# Nanobody swaps against a putative quorum-sensing-regulated virulence factor from Alistipes

Target sequence (possibly one domain of the protein): MRLTKTSIMPYGKYQGKPMSSVPADYLLWLRENKKCSPLVANYIDDNLSDLKKDAEQADRMRDNRRIMRSMYK

Starting nanobody, numbered sequentially along the chain: QVQLVESGGGLVQAGGSLRLSCAASGFTSSINYMAWYRQAPGKEREWVAAINSRSGLTRYADSVKGRFTISRDNAKNTVYLQMNSLKPEDTAVYYCNVQIIINELYALDYWGQGTQVTVSA

Backbone model:
């Protein structure tokens, strides 16, 4: 059986949390650097499009907060 | 035969407490995680808390931190969820879950039938 978004992350910094709560950039990093088991790698591959979108959205939100802070002057 | 049996649900007033139990039997493989999930009518099942069966590490959803405590009795192969300061939004069917990882290749999930928790205003 494969991990799903509600399954528990089995190891690492975010172990014990549901897969959907693990930061997308962390999962992508594990996959790109071959730092995950086949079980976790298969989850990342199954959700790759969503994970890339989530990582891009997180980057945009960080940029927006930085811009907003600079505008308070 | 693998069985997960939840108990301890019921009707309680807001601010009250309940303790859920889940007795696990028939498992021949080492359990990696035991967890509680819940599902309110018309909503998707959501994760509540998990405990690592070996290390005892606990994790909680933000909505229940400070109010709920997950624990395990290793001798009885039983997991508990102590629920304090209950709110009407905690009303749901609560499910026990066991996750087993086999050779880093496969995950097996086992689910109980659920126990109803109803919190009246």
């Amino acid at each position: 059986m494969r991990l799903t978004k509600t399954s528990i992350m089995p190891y690492g910094k975010y172990q014990g949390k549901p897969m959907s709560s693990v930061p997308a950039d962390y999962l992508l990093w594990l996959r790109e650097n071959k730092k995950c088991s086949p079980l976790v790698a298969n989850y990342i591959d199954d959700n790759l499009s969503d994970l890339k979108k989530d990582a891009e959205q997180a980057d945009r939100m960080r940029d927006n907060r930085r811009i907003m802070r600079s505008m308070y002057k | 035969q693998v069985q997960l049996v939840e108990s301890g649900g019921g009707l309680v007033q807001a601010g009250g407490s309940l303790r859920l139990s889940c007795a696990a039997s028939g498992f021949t493989s080492s359990i990696n995680y035991m967890a509680w999930y819940r599902q309110a009518p018309g909503k998707e099942r959501e994760w509540v808390a998990a405990i690592n069966s070996r290390s005892g590490l606990t994790r909680y959803a933000d909505s229940v931190k400070g109010r709920f405590t997950i624990s395990r009795d290793n001798a009885k192969n039983t997991v508990y969820l102590q629920m304090n300061s209950l709110k009407p939004e905690d009303t749901a069917v609560y499910y026990c879950n066991v996750q087993i990882i086999i050779n880093e290749l496969y995950a097996l999930d086992y689910w109980g039938q659920g126990t109803q928790v109803t919190v009246s205003a």

All structures and binding outcomes here were predicted by computer, and none was measured.

## L105Y+D109E

The first candidate changed two residues in the nanobody's CDR3. L105 rested against target P38, and D109 only grazed target S7.

The pair was predicted to be advantageous, and the candidate became the parent. Y105 still lay against P38, while E109 both contacted S7 and hydrogen-bonded to it. Glutamate's extra methylene plausibly brought the serine within reach, and aromatic rings often sit well on proline, but either swap could have supplied the gain.

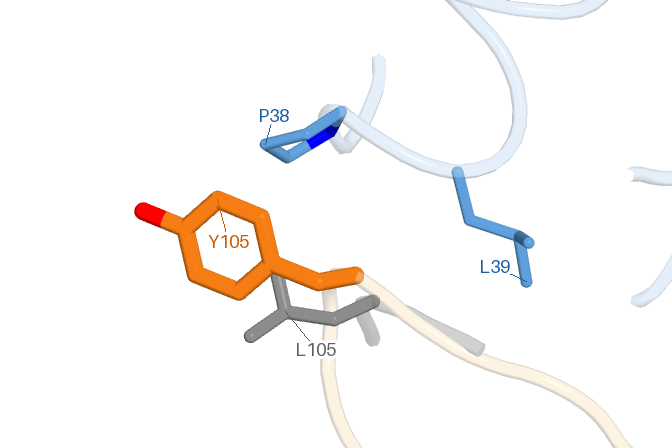
L105Y beside target P38 and L39, with the old side chain in gray, the new one in orange and target residues in blue. These views use one predicted model apiece and draw its polar contacts as dashes; the description keeps to bonds found in a majority of the models.

## N52D+Y106F

In CDR2, N52 hydrogen-bonded to target Q15. In CDR3, Y106 had only glancing contact with target M1 and L39.

These modest chemical changes were predicted to be severely damaging, and the parent was retained. No reliable binding arrangement emerged. Aspartate replaces a hydrogen-bond donor with a negative charge, which may have suited Q15 poorly, although the loss of the tyrosine hydroxyl could also have mattered.

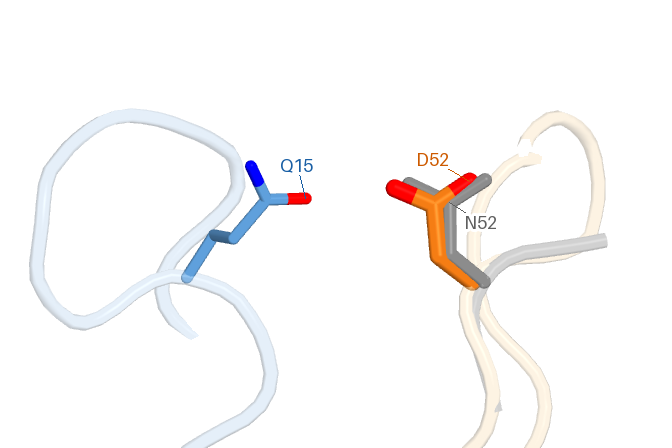
N52D near target Q15, with the candidate overlaid on the parent's pose.

## L57H+R59H

Two CDR2 residues became histidine. L57 leaned on target Q15, while R59 hydrogen-bonded to the backbone of target K13 and Q15 and lay along G16 and K17.

The prediction was that this was damaging, so neither swap was kept. H57 made no lasting contact, and H59 held only the Q15 backbone bond and the G16 contact. Binder W47 picked up target K17, but binder Y33 lost target P10 and binder N52 lost its bond to Q15. The histidines probably covered this target loop less fully.

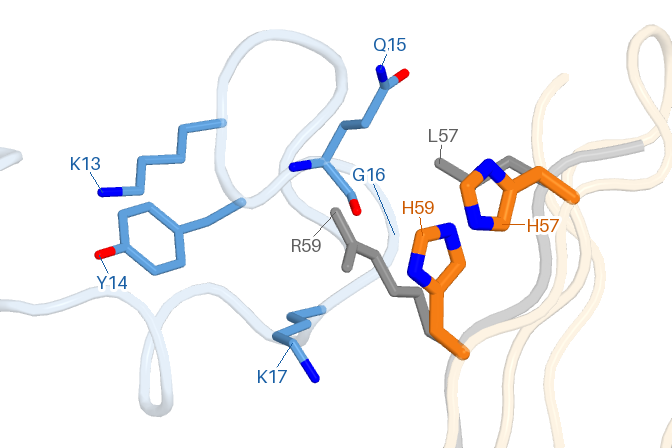
R59H and L57H alongside the target loop from K13 to K17.

## L57F+L108K

This candidate combined a swap at L57, the CDR2 contact with target Q15, with one at L108, which touched target M1 from CDR3.

It was predicted to be advantageous and took over as parent. F57 stayed against Q15, whereas K108 had no consistent partner. New contacts joined binder Y33, A50 and R59 to target Q15, G16 and Y14, respectively, while binder Y33 and I101 loosened on target P10 and L39. A broad ring may have seated CDR2 better against the loop, though its effect was not separated from the lysine's.

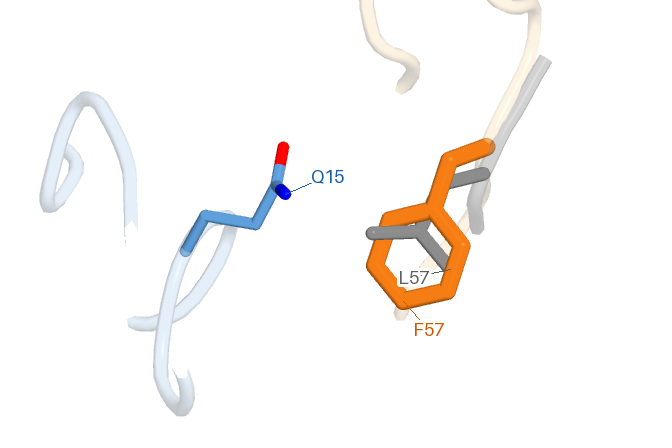
L57F next to target Q15.

## Y33S+Q99I

Y33 in CDR1 touched target I8, Q15 and G16 and hydrogen-bonded to Q15. Q99 in CDR3 lay against target I8 and bonded to its backbone.

Together the swaps were predicted to be heavily damaging, with no credible complex, and were dropped. Serine lacks the ring that spanned several target residues, and an isoleucine side chain cannot hydrogen-bond. Either loss might have been enough.

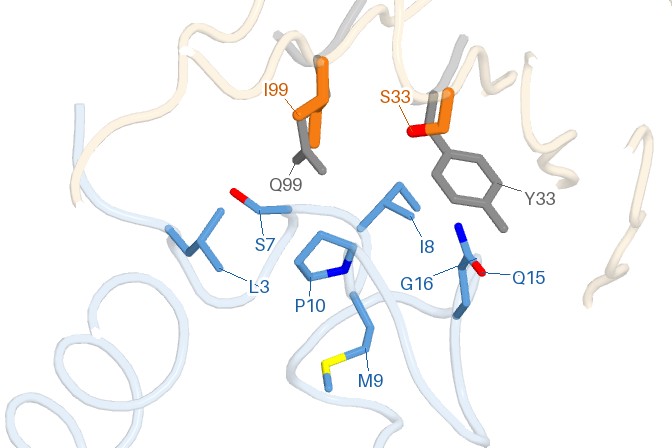
Y33S and Q99I among target residues including I8, P10, Q15 and G16.

## Y33D+R59G

Here the swaps fell on Y33, with its contacts to target I8, Q15 and G16, and on R59. That arginine bonded to the backbone of target K13 and Q15 and covered Y14, G16 and K17, despite sharing K17's positive charge.

The modelled effect was severely damaging, and the parent stood. The candidate had no dependable pose. Removing two large side chains likely stripped much of the surface that gripped the target loop.

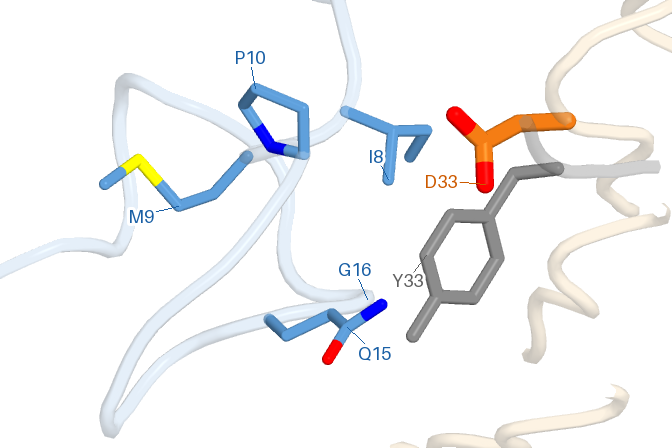
Y33D near target I8, M9, P10, Q15 and G16.

## F57D+R59G

Both swaps lay in CDR2, where F57 covered target Q15 and R59 ran along target K13 to K17.

This pair was also predicted to be strongly damaging and was set aside. No convincing placement was found. A small acid and a glycine presumably left the loop with little to rest on, but their shares of the harm could not be divided.

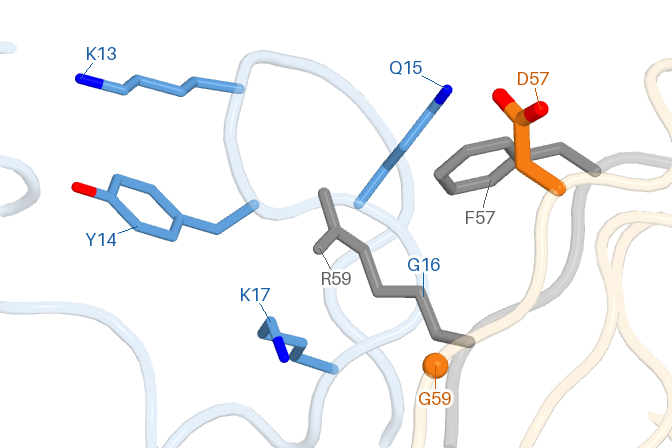
R59G and F57D beside target residues K13 to K17.

## R59Q+I101L

R59 supplied the backbone bonds to target K13 and Q15. I101, in CDR3, only brushed target P10 and L39.

The swaps were predicted to be tolerated, and without a gain the parent stayed. Q59 kept the Q15 backbone bond and the G16 and K17 contacts, while L101 settled onto P10. Arginine therefore looked replaceable, although better packing at 101, or relief of the repulsion with K17, may have offset the lost K13 bond.

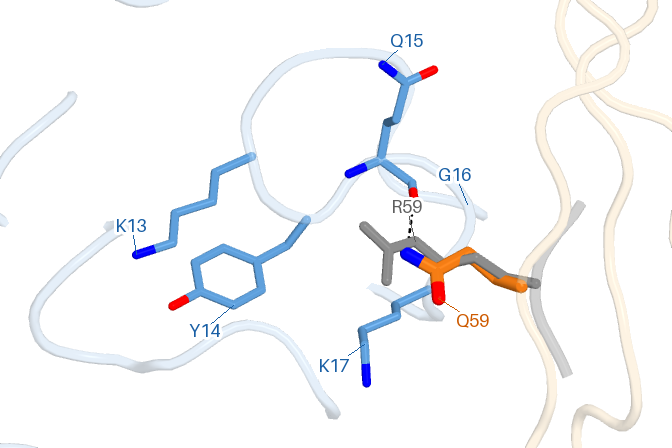
R59Q facing the target stretch from K13 to K17.

## Y33W+I101L

Y33 lay against target I8, Q15 and G16, with a hydrogen bond to Q15. I101 sat at the very edge of target P10 and L39.

This combination was predicted to be advantageous, and both swaps passed into the new parent. W33 kept the three packing partners, added P10 and hydrogen-bonded to the P10 backbone. L101 also met P10. The bonds to Q15 from binder positions 33 and 52 disappeared.

Tryptophan offers a wider ring and an NH able to reach a backbone carbonyl, which could explain the gain. I101L had brought no net benefit alongside R59Q, hinting that tryptophan mattered more, but neither swap was tested alone.

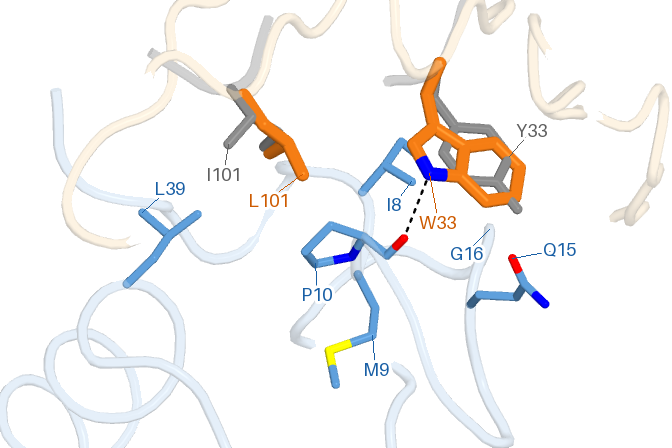
Y33W and I101L with target residues including I8, P10, Q15, G16 and L39.

## E104R+A107S

These CDR3 residues bound through their main chains. E104 hydrogen-bonded to the backbone of target L39, and A107 bonded to that of target M1 while also touching L39.

Predicted to be very damaging, the candidate was discarded. It yielded no trustworthy complex. Both new residues could in principle have made the same backbone bonds, so the charge reversal, or a hydroxyl beside hydrophobic L39, may have upset the loop's fit.

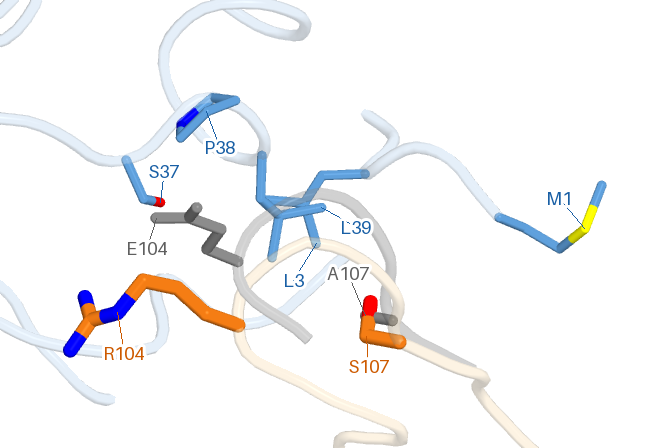
E104R and A107S overlaid on the parent's pose, near target M1, L3, S37, P38 and L39.

## R59V+L101I

R59 still bonded to the backbone of target K13 and Q15, and L101 rested on target P10.

The computed outcome was that the pair was tolerated, leaving the parent in place. V59 gave up both bonds but kept contact with target G16 and K17, and I101 stayed on P10. Binder W47 gained a bond to the G16 backbone, perhaps in compensation. Covering G16 and K17 seemed to matter more than arginine's particular bonds.

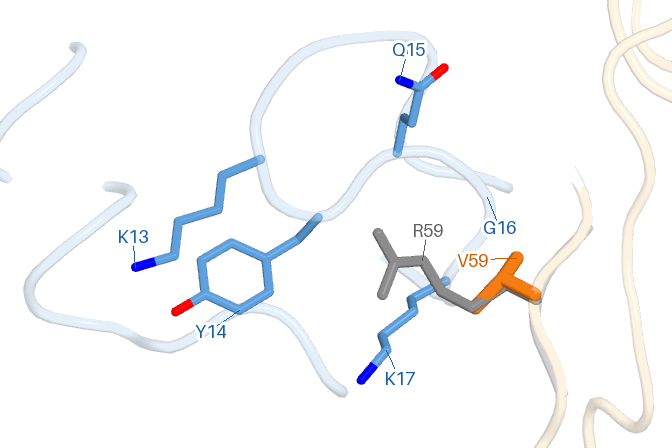
R59V beside target K13, Y14, Q15, G16 and K17.

## F57N+L101W

This candidate shrank F57, which lay on target Q15, and enlarged L101, which lay on target P10.

It was predicted to be severely damaging and went no further. N57 scarcely reached Q15, while W101 remained on P10. Binder Y106 gained target M1 and R2, but framework residue Y37 lost its packing against target T6. Poorer cover of Q15, a shift forced by the bulky tryptophan, or both could have been responsible.

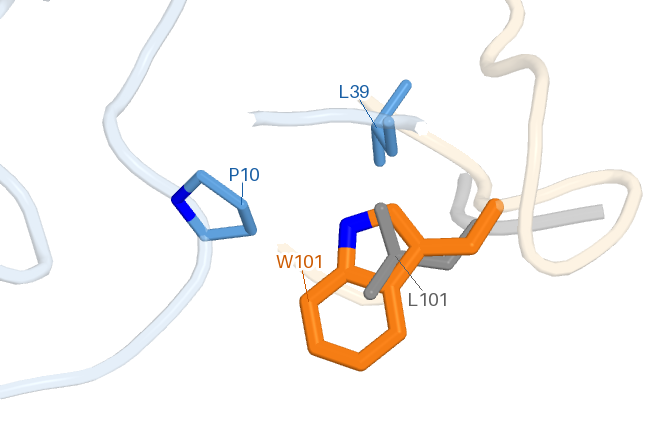
L101W near target P10 and L39.

## N52D+F57G

Both CDR2 residues faced target Q15, N52 now only marginally and F57 in direct contact.

A strongly damaging effect was predicted, and the parent was unchanged. The nanobody could not be placed with confidence. Glycine removed the ring altogether, and aspartate added a charge nearby. N52D had again accompanied a large drop, which cast suspicion on it without isolating it.

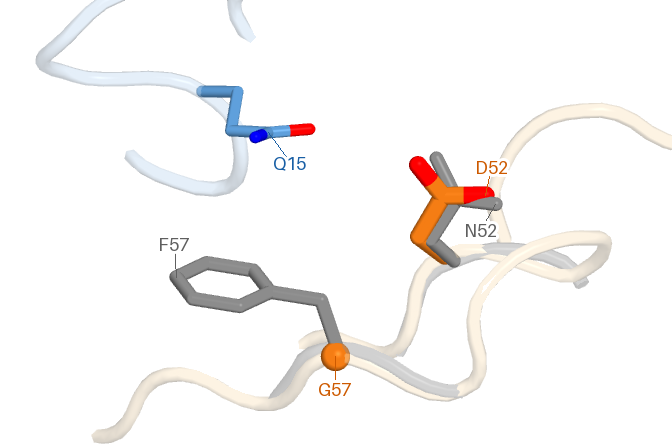
N52D and F57G near target Q15, superimposed on the parent's pose.

## F57I+Q99R

F57 covered target Q15, and Q99 hydrogen-bonded to the backbone of target I8.

The swaps were predicted to be highly damaging, gave no reliable pose and were not adopted. Arginine can donate hydrogen bonds, but it may have been too long or too charged for the space beside I8. Branched isoleucine might also have fitted Q15 less well than a flat ring.

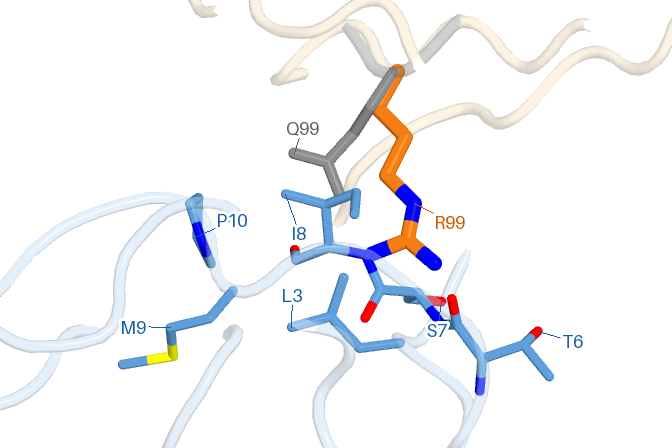
Q99R laid onto the parent's pose, with target L3 and T6 to P10.

## F57L+L101F

The ring on target Q15 reverted to leucine, and the leucine on target P10 became a ring.

This exchange was predicted to be severely damaging, so the parent remained. L57 still touched Q15, and F101 reached both P10 and target L39. However, binder W33 lost its packing and backbone bond with P10, and binder A35 lost target I8. The larger residue at 101 may have crowded W33 away, though the reversion could have contributed. A residue that gains contacts can still cost its neighbors theirs.

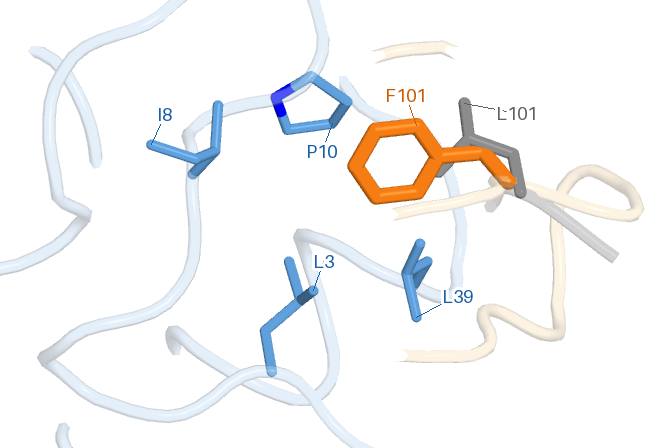
L101F among target L3, I8, P10 and L39.

## L101R+E104Q

In CDR3, L101 sat on target P10, and E104 made a main-chain bond with target L39.

The candidate was passed over because the pair was predicted to be damaging. R101 left P10 and only skimmed L39. Q104 kept the main-chain bond and added target P38, and binder Y106 gained target M1. The likeliest cost was putting a charged side chain where a nonpolar one had covered proline, although losing the acid at 104 could not be excluded.

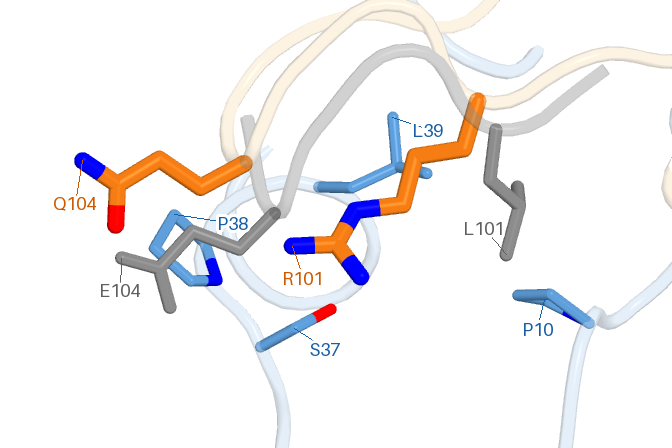
E104Q and L101R near target P10, S37, P38 and L39.

## R59S+Y105D

R59 stretched along target K13 to K17, and Y105 lay against target P38.

These swaps were likewise predicted to be damaging and were not kept. S59 touched only target G16 and bonded to its backbone, while D105 made faint contact with target P38, L39 and N42. Binder K65 also came close to the like-charged target K17. Both small polar residues probably buried less surface than those they replaced.

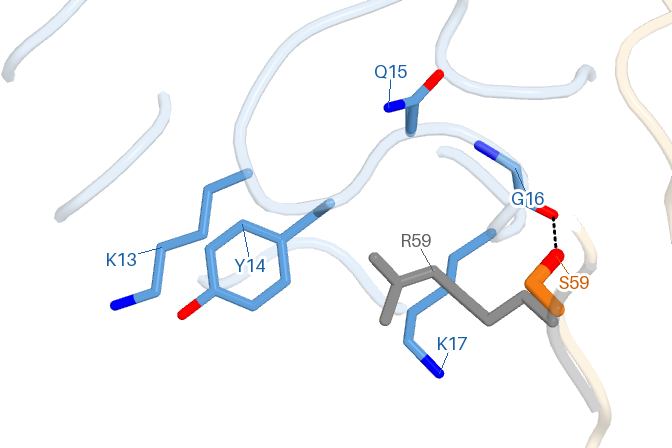
R59S against the target loop spanning K13 to K17.

## Y105V+A107N

Y105 covered target P38. A107 touched target L39 and shared a backbone bond with target M1.

The prediction classed the pair as damaging, and the parent held. V105 still met P38, and N107 kept both of alanine's interactions while adding target L3. The contacts alone did not explain the drop. Valine may have covered less of the proline, or the polar amide may have sat poorly between two leucines.

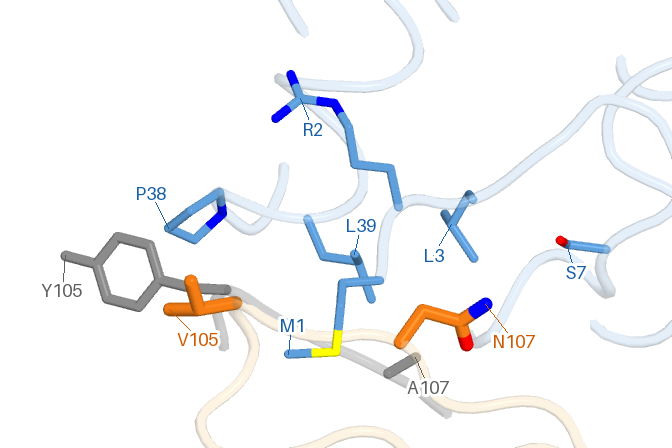
A107N and Y105V with target residues including M1, L3, P38 and L39.

## Q99R+Y105V

Q99 provided the bond to the backbone of target I8, and Y105 the contact with target P38.

The combination was predicted to be severely damaging and was rejected. No credible complex formed in the model. Y105V had earlier been compatible with a defined pose, whereas neither candidate carrying Q99R had one, so arginine was the likelier cause.

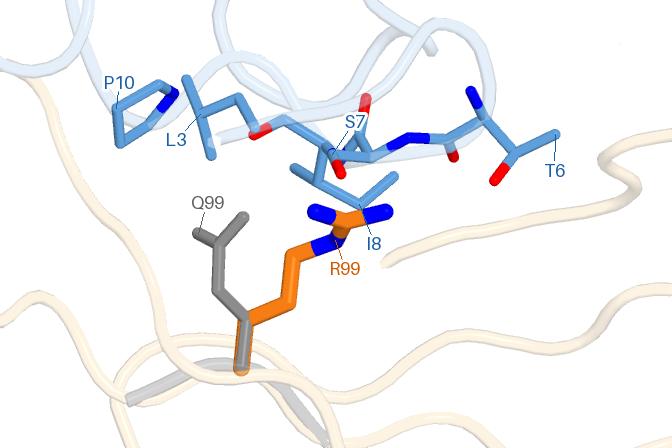
Q99R superimposed on the parent's pose, near target L3, T6, S7, I8 and P10.

## The resulting design

The best design overall carried Y33W+L57F+I101L+L105Y+L108K+D109E. It was predicted to bind far better than the starting nanobody, with moderate confidence in the modelled interface.

Final sequence: QVQLVESGGGLVQAGGSLRLSCAASGFTSSINWMAWYRQAPGKEREWVAAINSRSGFTRYADSVKGRFTISRDNAKNTVYLQMNSLKPEDTAVYYCNVQILINEYYAKEYWGQGTQVTVSA

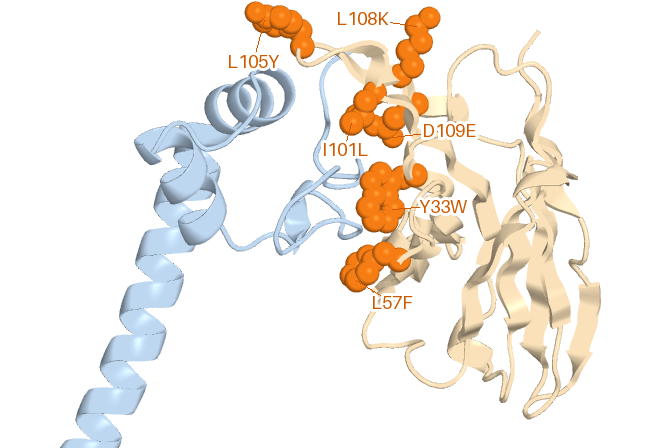
The whole final complex, with the target in pale blue, the binder in pale orange and the side chains that differ from the start as orange spheres.

## What this target wanted from a binder

The predictions favored broad side chains against the target's loops, anchored by hydrogen bonds to its backbone. Because swaps came in pairs, the preference at each position remained an inference.

At the center, they favored tryptophan at binder position 33, spanning target I8, P10, Q15 and G16. Beside it, position 101 suited leucine or isoleucine on target P10, and position 99 suited glutamine bonded to the backbone of target I8. In CDR2, phenylalanine at 57 covered target Q15, while 59 accepted arginine, glutamine or valine, all of which reached target G16 and K17.

In CDR3, the favored arrangement placed tyrosine at 105 on target P38 and glutamate at 109 on target S7, with E104 and A107 bonded to the backbones of target L39 and M1. Framework residues Y37 and W47, never varied, supported target T6 and K17–P18, respectively.

The predictions disfavored candidates with small polar residues at binder position 33, aspartate at 52, replacements for F57, or glycine, serine or histidine at 59. They also went against arginine or isoleucine at 99, aromatics or arginine at 101, smaller residues in place of Y105, and the tested swaps at 104 and 107.